User: How can a nanobody grip a largely helical protein surface where greasy side chains lie among polar ones? The target is a class IC cytochrome c from Alphaproteobacteria.

Target: MYNFYKILIFVLLLFSNASYADDSAKGKLVAEGICSICHGINGIASSAGNSALVPNLIAQNKLYLIEKLNSYKNGKIEHHQMSLIAQMLSDDDIKNVAEWYSSIEIDIITEIEPLDY

Starting nanobody: EVQLVESGGGLVQPGGSLRLSCAASGFTYSTYFMAWFRQAPGKEREGVSGISSKGGATYYADSVKGRFTISSDNAKNTVYLQMNSLRPEDTAVYYCARFELDEYSGNYYSVKDYWGKGTLVTVSS

A model of the two together, with the target as the first chain:
């Protein structure tokens, strides 16, 4: 009788996905409230695509985002505005918003095939 | 002319409470973030709490979470900081700040920040 075993495995997979979805959902709330004003909700900066002053965050590595935000928060790296913003984020806020921006998937468009006229 | 004016600072005993106010005037941009920062003598300025114009989401530094509450009254253009369970290490000049994404002539935008003059909070027995 192997139906119970398959049900148990399916439940474990659902539990794992729910944990990451919860972090991402909390991260979206953090992003909506403060980050999106400058970086955009999806991590595409609101500066009309010019990232010279405000970098895009979309699909950035999660651990890189956590490391950078912690470095601003503890003063290891200084930035006029991000050092001030990071100080108002809890450790949970940093983890969750990093999950939100890093979890956004992007794809590469390499070529458009010519249309026959 | 744009202006941020803090009030409500003073002397309070440990465990006491204070309520700070920040009145904003002359601002026309509707998307912004307002926050409280503090600077103790001989220390770097640090973030305390912030509130977003988008849905009123609030943020707290780890050192004040659970003790301080930020709120806004949009009709009065005023942001408040309720400070409870005050400790001697909360002693500082408290500054109100406002952050806006400014439209700049040329090819890009910048973030513009405005600051009040500060209000002194002293927590001492």
């Amino acid at each position: 009788m192997y139906n119970f075993y398959k049900i148990l495995i399916f439940v474990l997979l659902l539990f794992s996905n729910a944990s990451y979805a919860d972090d991402s959902a909390k991260g979206k709330l953090v992003a909506e409230g403060i980050c999106s004003i400058c970086h955009g909700i999806n991590g595409i900066a609101s500066s009309a695509g010019n990232s010279a002053l405000v970098p895009n965050l979309i699909a950035q590595n999660k651990l890189y985002l956590i490391e950078k935000l912690n470095s601003y928060k503890n003063g290891k790296i200084e930035h006029h505005q991000m050092s001030l913003i990071a100080q108002m984020l809890s450790d949970d806020d940093i983890k969750n918003v990093a999950e939100w921006y890093s979890s956004i998937e992007i794809d590469i468009i390499t070529e458009i095939e010519p249309l026959d006229y | 002319e744009v202006q941020l004016v803090e009030s409500g600072g003073g002397l309070v005993q440990p465990g006491g409470s204070l309520r700070l106010s920040c009145a904003a005037s002359g601002f026309t941009y509707s998307t912004y973030f307002m926050a409280w920062f503090r600077q103790a003598p001989g220390k770097e300025r640090e973030g305390v709490s912030g509130i977003s114009s988008k849905g009123g989401a609030t943020y707290y530094a780890d050192s004040v979470k659970g003790r301080f509450t930020i709120s806004s009254d949009n009709a009065k253009n005023t942001v408040y900081l309720q400070m409870n369970s005050l400790r001697p290490e909360d002693t500082a000049v408290y500054y109100c700040a406002r952050f806006e994404l400014d439209e700049y002539s040329g090819n890009y935008y910048s973030v513009k920040d405005y600051w009040g003059k500060g209000t002194l909070v002293t927590v001492s027995s």

Expert: It has to bury the greasy groups without stranding polar ones. All structures and outcomes here are a model's predictions, plausible but untested. Numbering runs sequentially along each chain, not by an antibody scheme.

User: Binder Y108, in CDR3, rests on target L53. Is Y108L predicted to bind better?

Expert: No, it is predicted to be comparable. Leucine only grazes target S46, so the ring's contact seems dispensable. The starting design stays.

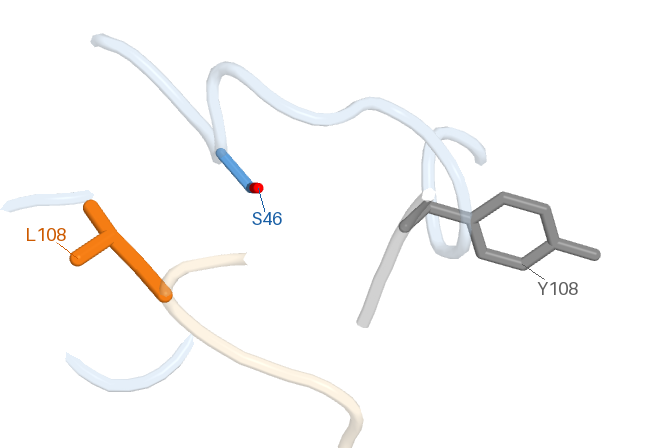
Y108L near target S46, with the old side chain gray, the new one orange and the target blue. Each close-up shows one of several predicted models, with close polar atoms joined by dashes; only those that persist from model to model count as bonds in the text.

User: Binder F33 in CDR1 touches target I34, I85 and M88, while CDR3's F99 and Y109 touch target L84 and S47 respectively. Would F33D+F99Y+Y109F likely compromise the hold?

Expert: Yes, probably severely, and no reliable pose emerges. Burying aspartate among greasy residues could be costly, though no edit is isolated.

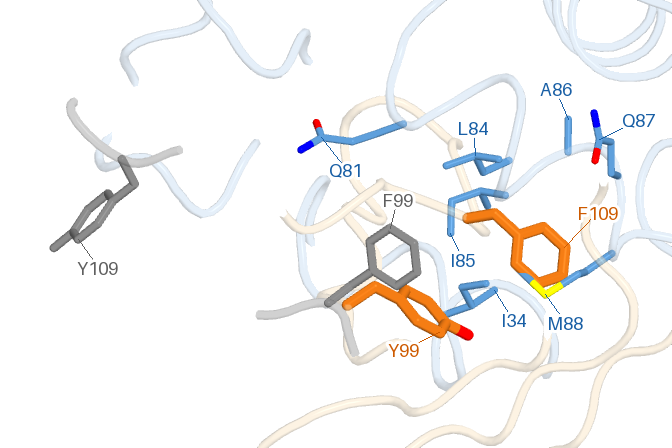
Y109F and F99Y overlaid on the earlier pose, with target I34, L84, I85 and M88.

User: Binder Y104 has no steady target contact. Should I expect Y104D to leave binding intact, or change it?

Expert: Expect it intact. Aspartate makes no steady contact either. Binder D62 loses its salt bridge to target K73, apparently at little cost. The edit is not kept.

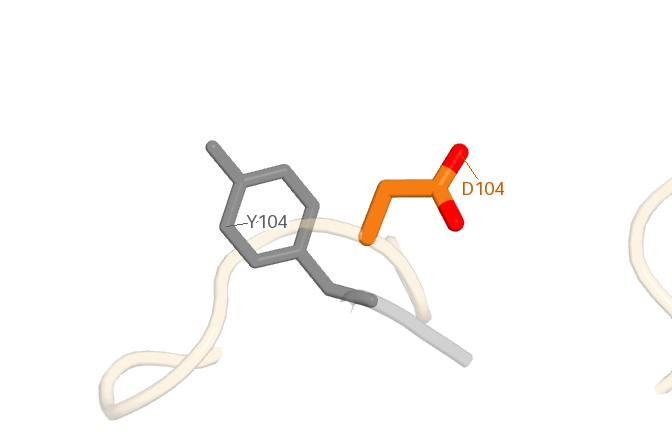
Y104D, with no target residue near enough to draw.

User: Binder Y59, in CDR2, hydrogen-bonds to the backbone of target V30 and I34 and lies against them, G33, M88 and L89. Is F33Q+Y59N+F99L+Y109R predicted to improve binding?

Expert: No, it is predicted to be worse, with no dependable pose. Replacing four contacting rings may strip away too much hydrophobic surface.

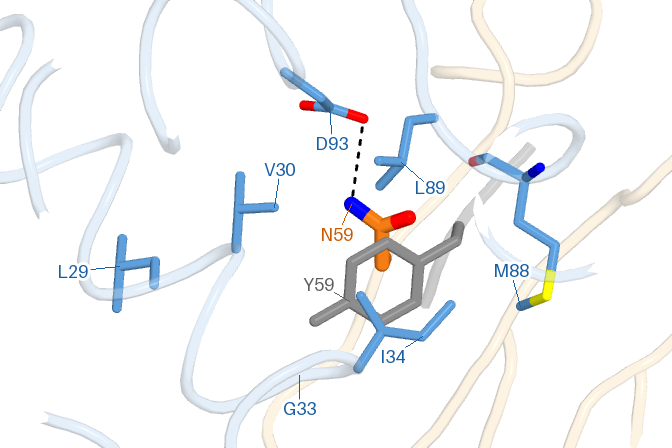
Y59N with target V30, G33, I34, M88 and L89.

User: Binder A35 touches target M88, and binder S110 brushes target L53. Would F33Y+A35R+Y59G+S110Q likely loosen the grip?

Expert: Yes, probably by a lot, and the pose is uncertain. Arginine may crowd target M88, and glycine removes the Y59 ring, but their effects cannot be separated.

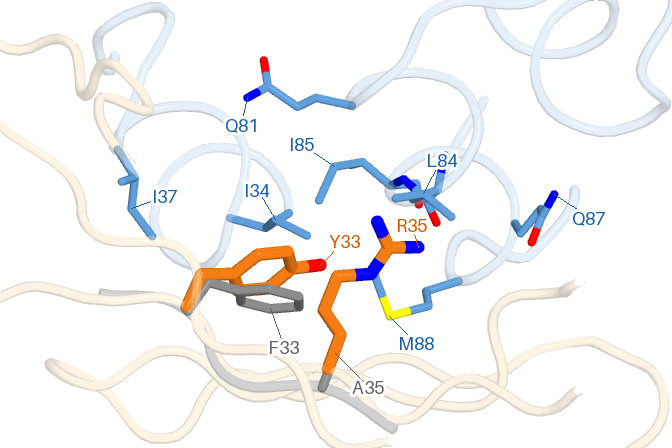
F33Y and A35R overlaid on the earlier pose, with target I34, I85 and M88.

User: With binder F33 on target I34, I85 and M88, should I expect F33L alone to change binding?

Expert: Yes, for the better, so it becomes the best design so far. Leucine keeps target I34 and M88 but gives up I85, and binder D62 gains a hydrogen bond to the backbone of target D91. A smaller, still greasy side chain may let the surfaces settle together.

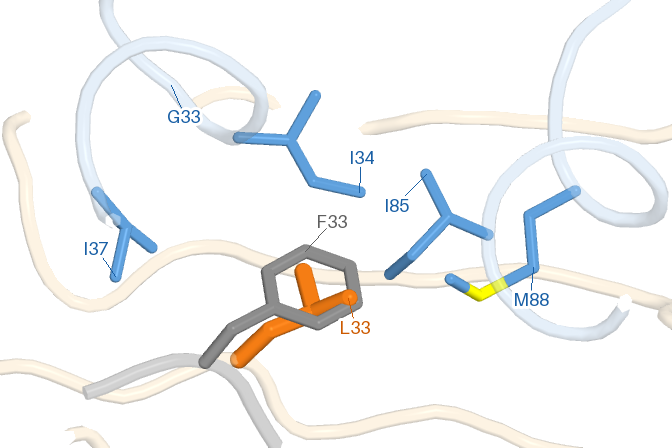
F33L with target I34, I85 and M88.

User: Binder Y108 now lies on target L53 and V54. Is Y108G predicted to be the better binder?

Expert: No, predicted comparable, and it is not kept. Glycine scarcely reaches target L53, while binder L101 picks up target C38. Again the ring appears unnecessary.

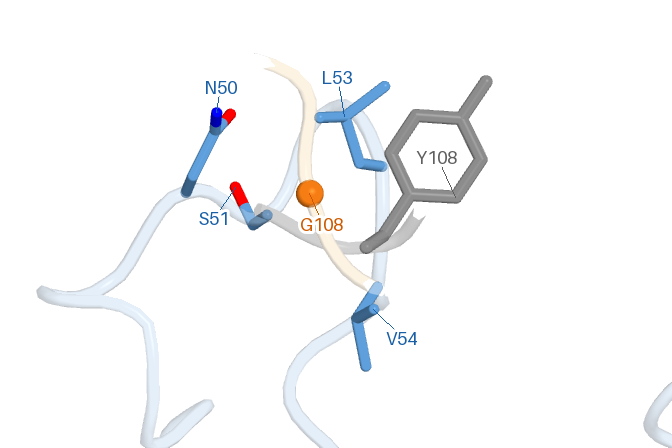
Y108G with target L53 and V54.

User: Binder K54 in CDR2 skims target E32, G33 and I37. In CDR3, E103 has no steady contact and D113 hydrogen-bonds to target H80. Would K54I+E103Y+D113E likely weaken the hold?

Expert: Unlikely; it would probably tighten, making this the best design so far. Binder I54 nestles against target I37, E113 keeps the hydrogen bond, and Y103 has no steady partner. The hydrophobic pairing is a plausible, unisolated cause.

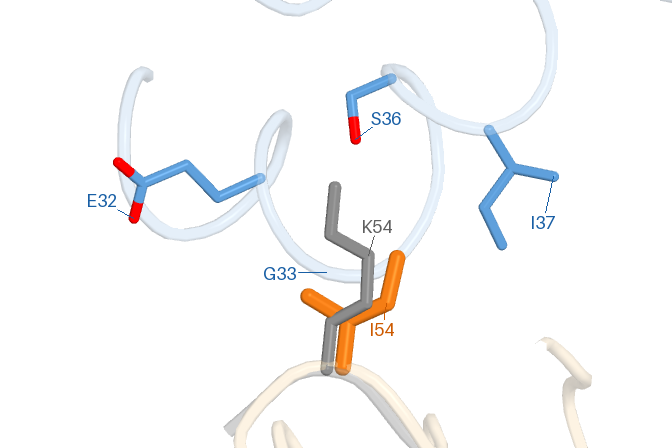
K54I with target E32, G33 and I37.

User: Binder L33 touches target I34, Y59 covers target V30, G33, I34 and L89, and Y109 meets target S47 and A48. Should I expect L33N+Y59N+Y109I to preserve binding?

Expert: No, expect it to be far worse, with no trustworthy pose. Two small amides probably cover the greasy patch around target I34 poorly, though Y109I may contribute.

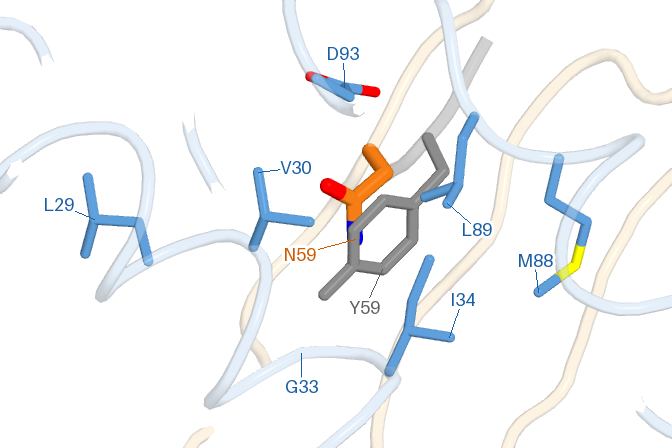
Y59N with target V30, G33, I34 and L89.

User: Binder Y108 here only grazes target S47. Is Y108K predicted to bind better?

Expert: No, predicted worse. Lysine finds no steady contact. Since leucine and glycine are tolerated in earlier designs, charge might be responsible, but the contacts do not explain it.

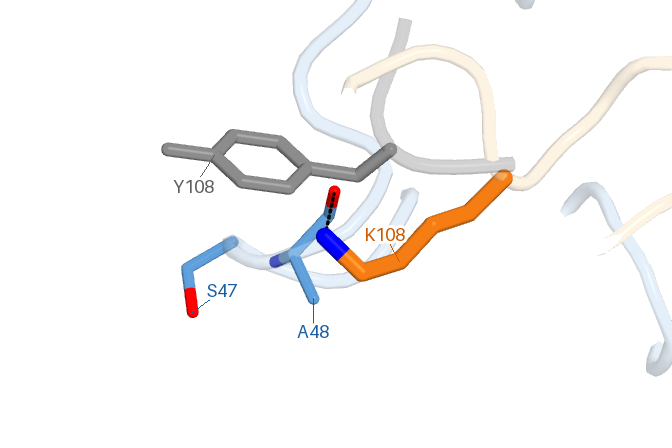
Y108K with target S47 and A48.

User: Binder I54 rests on target I37, L101 on target C38, and N107 lightly meets target N50 and S51. Would I54T+L101I+N107R likely compromise the hold?

Expert: Yes, probably severely. Binder T54 hardly reaches target I37, I101 keeps target C38, and R107 brushes target N50. Lost hydrophobic cover is one possible reason.

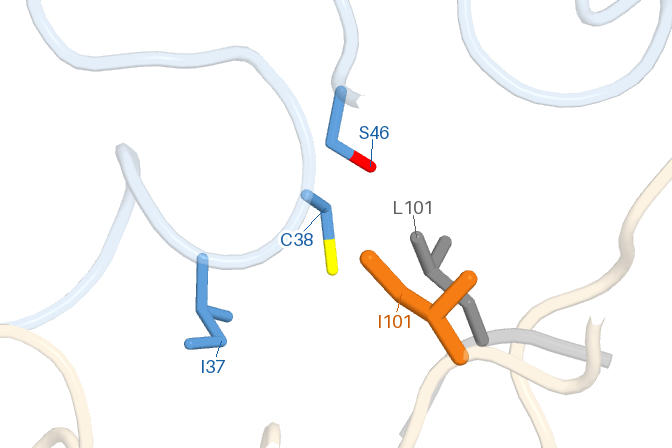
L101I with target I37, C38 and S46, the old binder overlaid on the new pose.

User: Binder T31 touches target I37, A57 skims target G33, L101 meets target C38, and V111 contacts target Q81, including through a backbone hydrogen bond. Should I expect T31P+A57S+L101P+V111T to change binding?

Expert: Yes, for the better, giving the best design so far. The pose shifts. The prolines retain target I37 and C38, binder S57 reaches target E32, and T111 meets target H80. Binder F99 gains target I85, E100's backbone hydrogen-bonds to target Q81, and D102 replaces E113 in bonding to target H80. The prolines may stiffen CDR1 and CDR3 favorably, though credit belongs to the set.

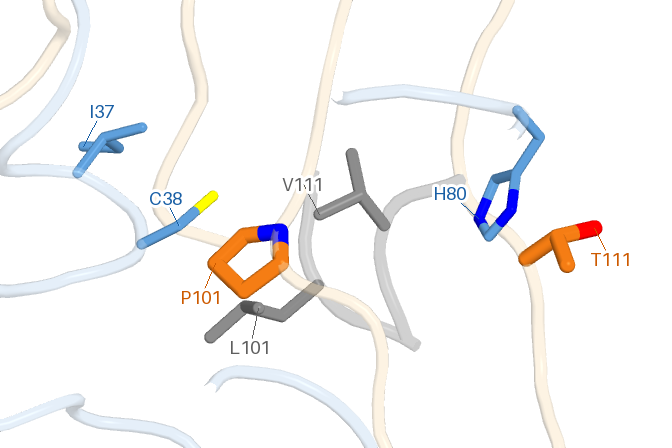
V111T and L101P with target I37, C38 and H80, the old binder overlaid on the new pose.

User: Binder G50 barely reaches target M88, D102 touches target L53 and hydrogen-bonds to H80, and E113 rests on target H80. Is G50V+D102E+E113I predicted to be the better binder?

Expert: Yes, predicted better, and it becomes the best design so far. Binder V50 fits against target I34 and M88, E102 hydrogen-bonds to target H79 and H80, and I113 lies on target Q81. Filling a greasy gap and reaching a second histidine could both help.

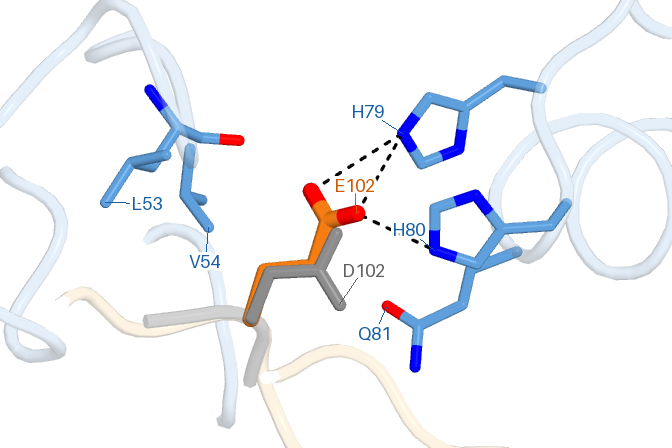
D102E with target L53, H79, H80 and Q81.

User: Binder P101 sits on target C38. Would reverting it with P101L likely compromise the hold?

Expert: Yes, probably severely. Leucine moves to target I37 and the pose shifts, costing binder L33 its contact with target I34 and E100 its bond to target Q81. Leucine serves in earlier designs, so this remodelled loop seems to depend on proline.

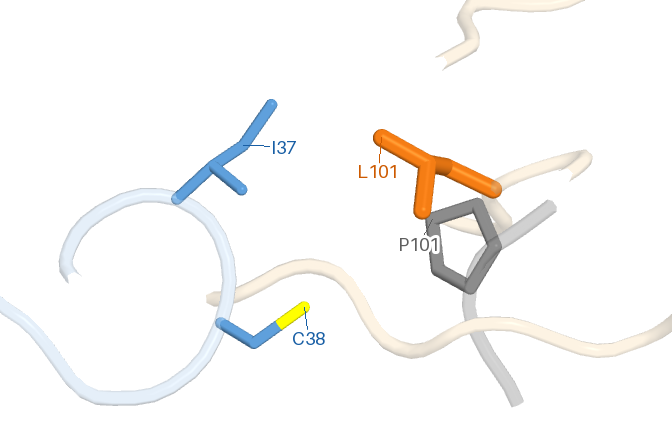
P101L with target I37 and C38, the old binder overlaid on the new pose.

User: Binder L33 touches target I34 and I37, S57 meets target E32, Y103 grazes target L53, and K112's backbone hydrogen-bonds to target Q81. Should I expect L33V+S57T+Y103M+K112L to leave binding intact?

Expert: No, expect a large change for the worse. Binder V33 loses target I34, L112 loses the hydrogen bond, and M103 makes only glancing contact. These losses may outweigh binder T57's new bond to the backbone of target E32.

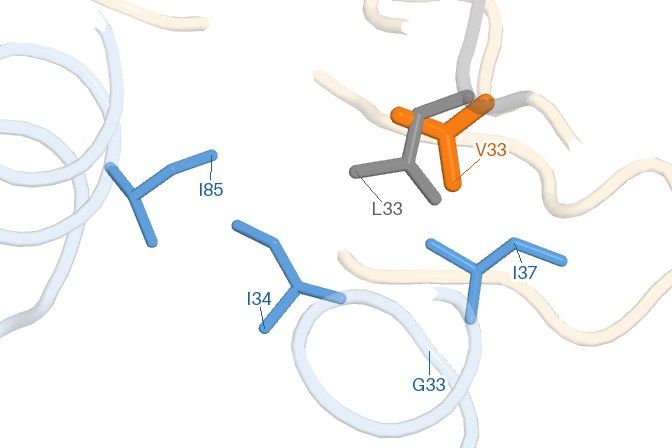
L33V with target G33, I34, I37 and I85.

User: Binder S52 lightly touches target E32, G33 and I37. Is S52R predicted to bind better?

Expert: No, predicted far worse. Arginine lands on target I37 and the pose shifts, pulling binder I54, S57 and Y59 off target I37, E32 and L89 respectively. It probably lacks room.

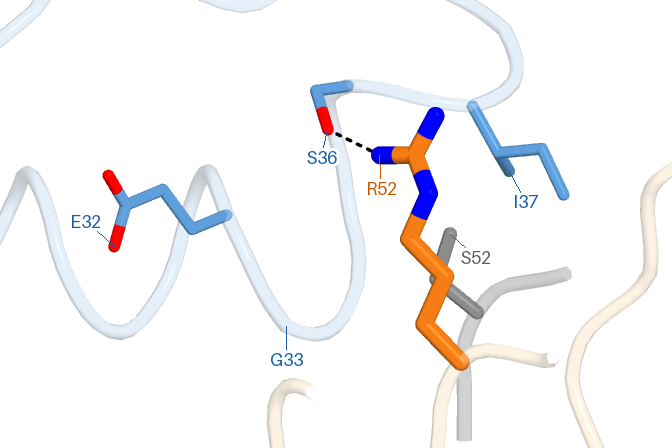
S52R with target E32, G33 and I37.

User: Which design is best overall?

Expert: The one carrying T31P+F33L+G50V+K54I+A57S+L101P+D102E+E103Y+V111T+D113I, predicted to bind far better than the start, with a confidently modelled interface.

Final nanobody: EVQLVESGGGLVQPGGSLRLSCAASGFTYSPYLMAWFRQAPGKEREGVSVISSIGGSTYYADSVKGRFTISSDNAKNTVYLQMNSLRPEDTAVYYCARFEPEYYSGNYYSTKIYWGKGTLVTVSS

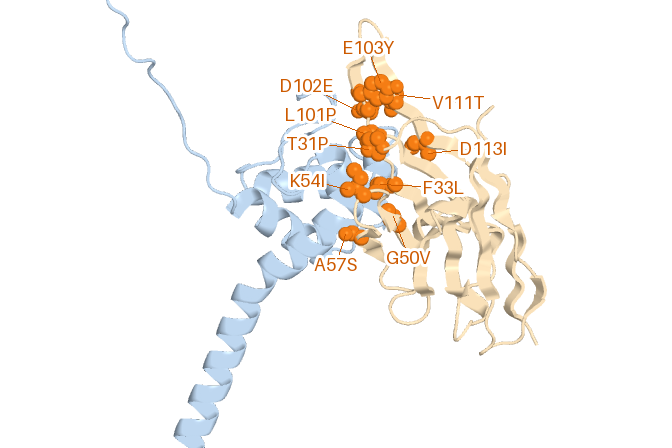
The final complex, target pale blue and binder pale orange, with changed side chains as orange spheres.

User: What does this target want from a binder?

Expert: The predictions favor hydrophobic cover for target I34, I37 and M88, supplied by binder P31, L33, V50, I54 and Y59. Binder aromatics F37, F99 and W115 enclose target L84. At the polar edge, they favor binder E102 reaching target H79 and H80, and backbone hydrogen bonds from binder E100 and K112 to target Q81.

Single edits give the clearest guidance: leucine over phenylalanine at binder 33, proline at 101 in the final loop, and serine over bulky arginine at 52. Binder 104 and 108 seem to contribute little, although lysine at 108 is disfavored. The predictions also argue against polar replacements at binder 33 and 54 or losing the Y59 ring, though that evidence comes only from combined edits.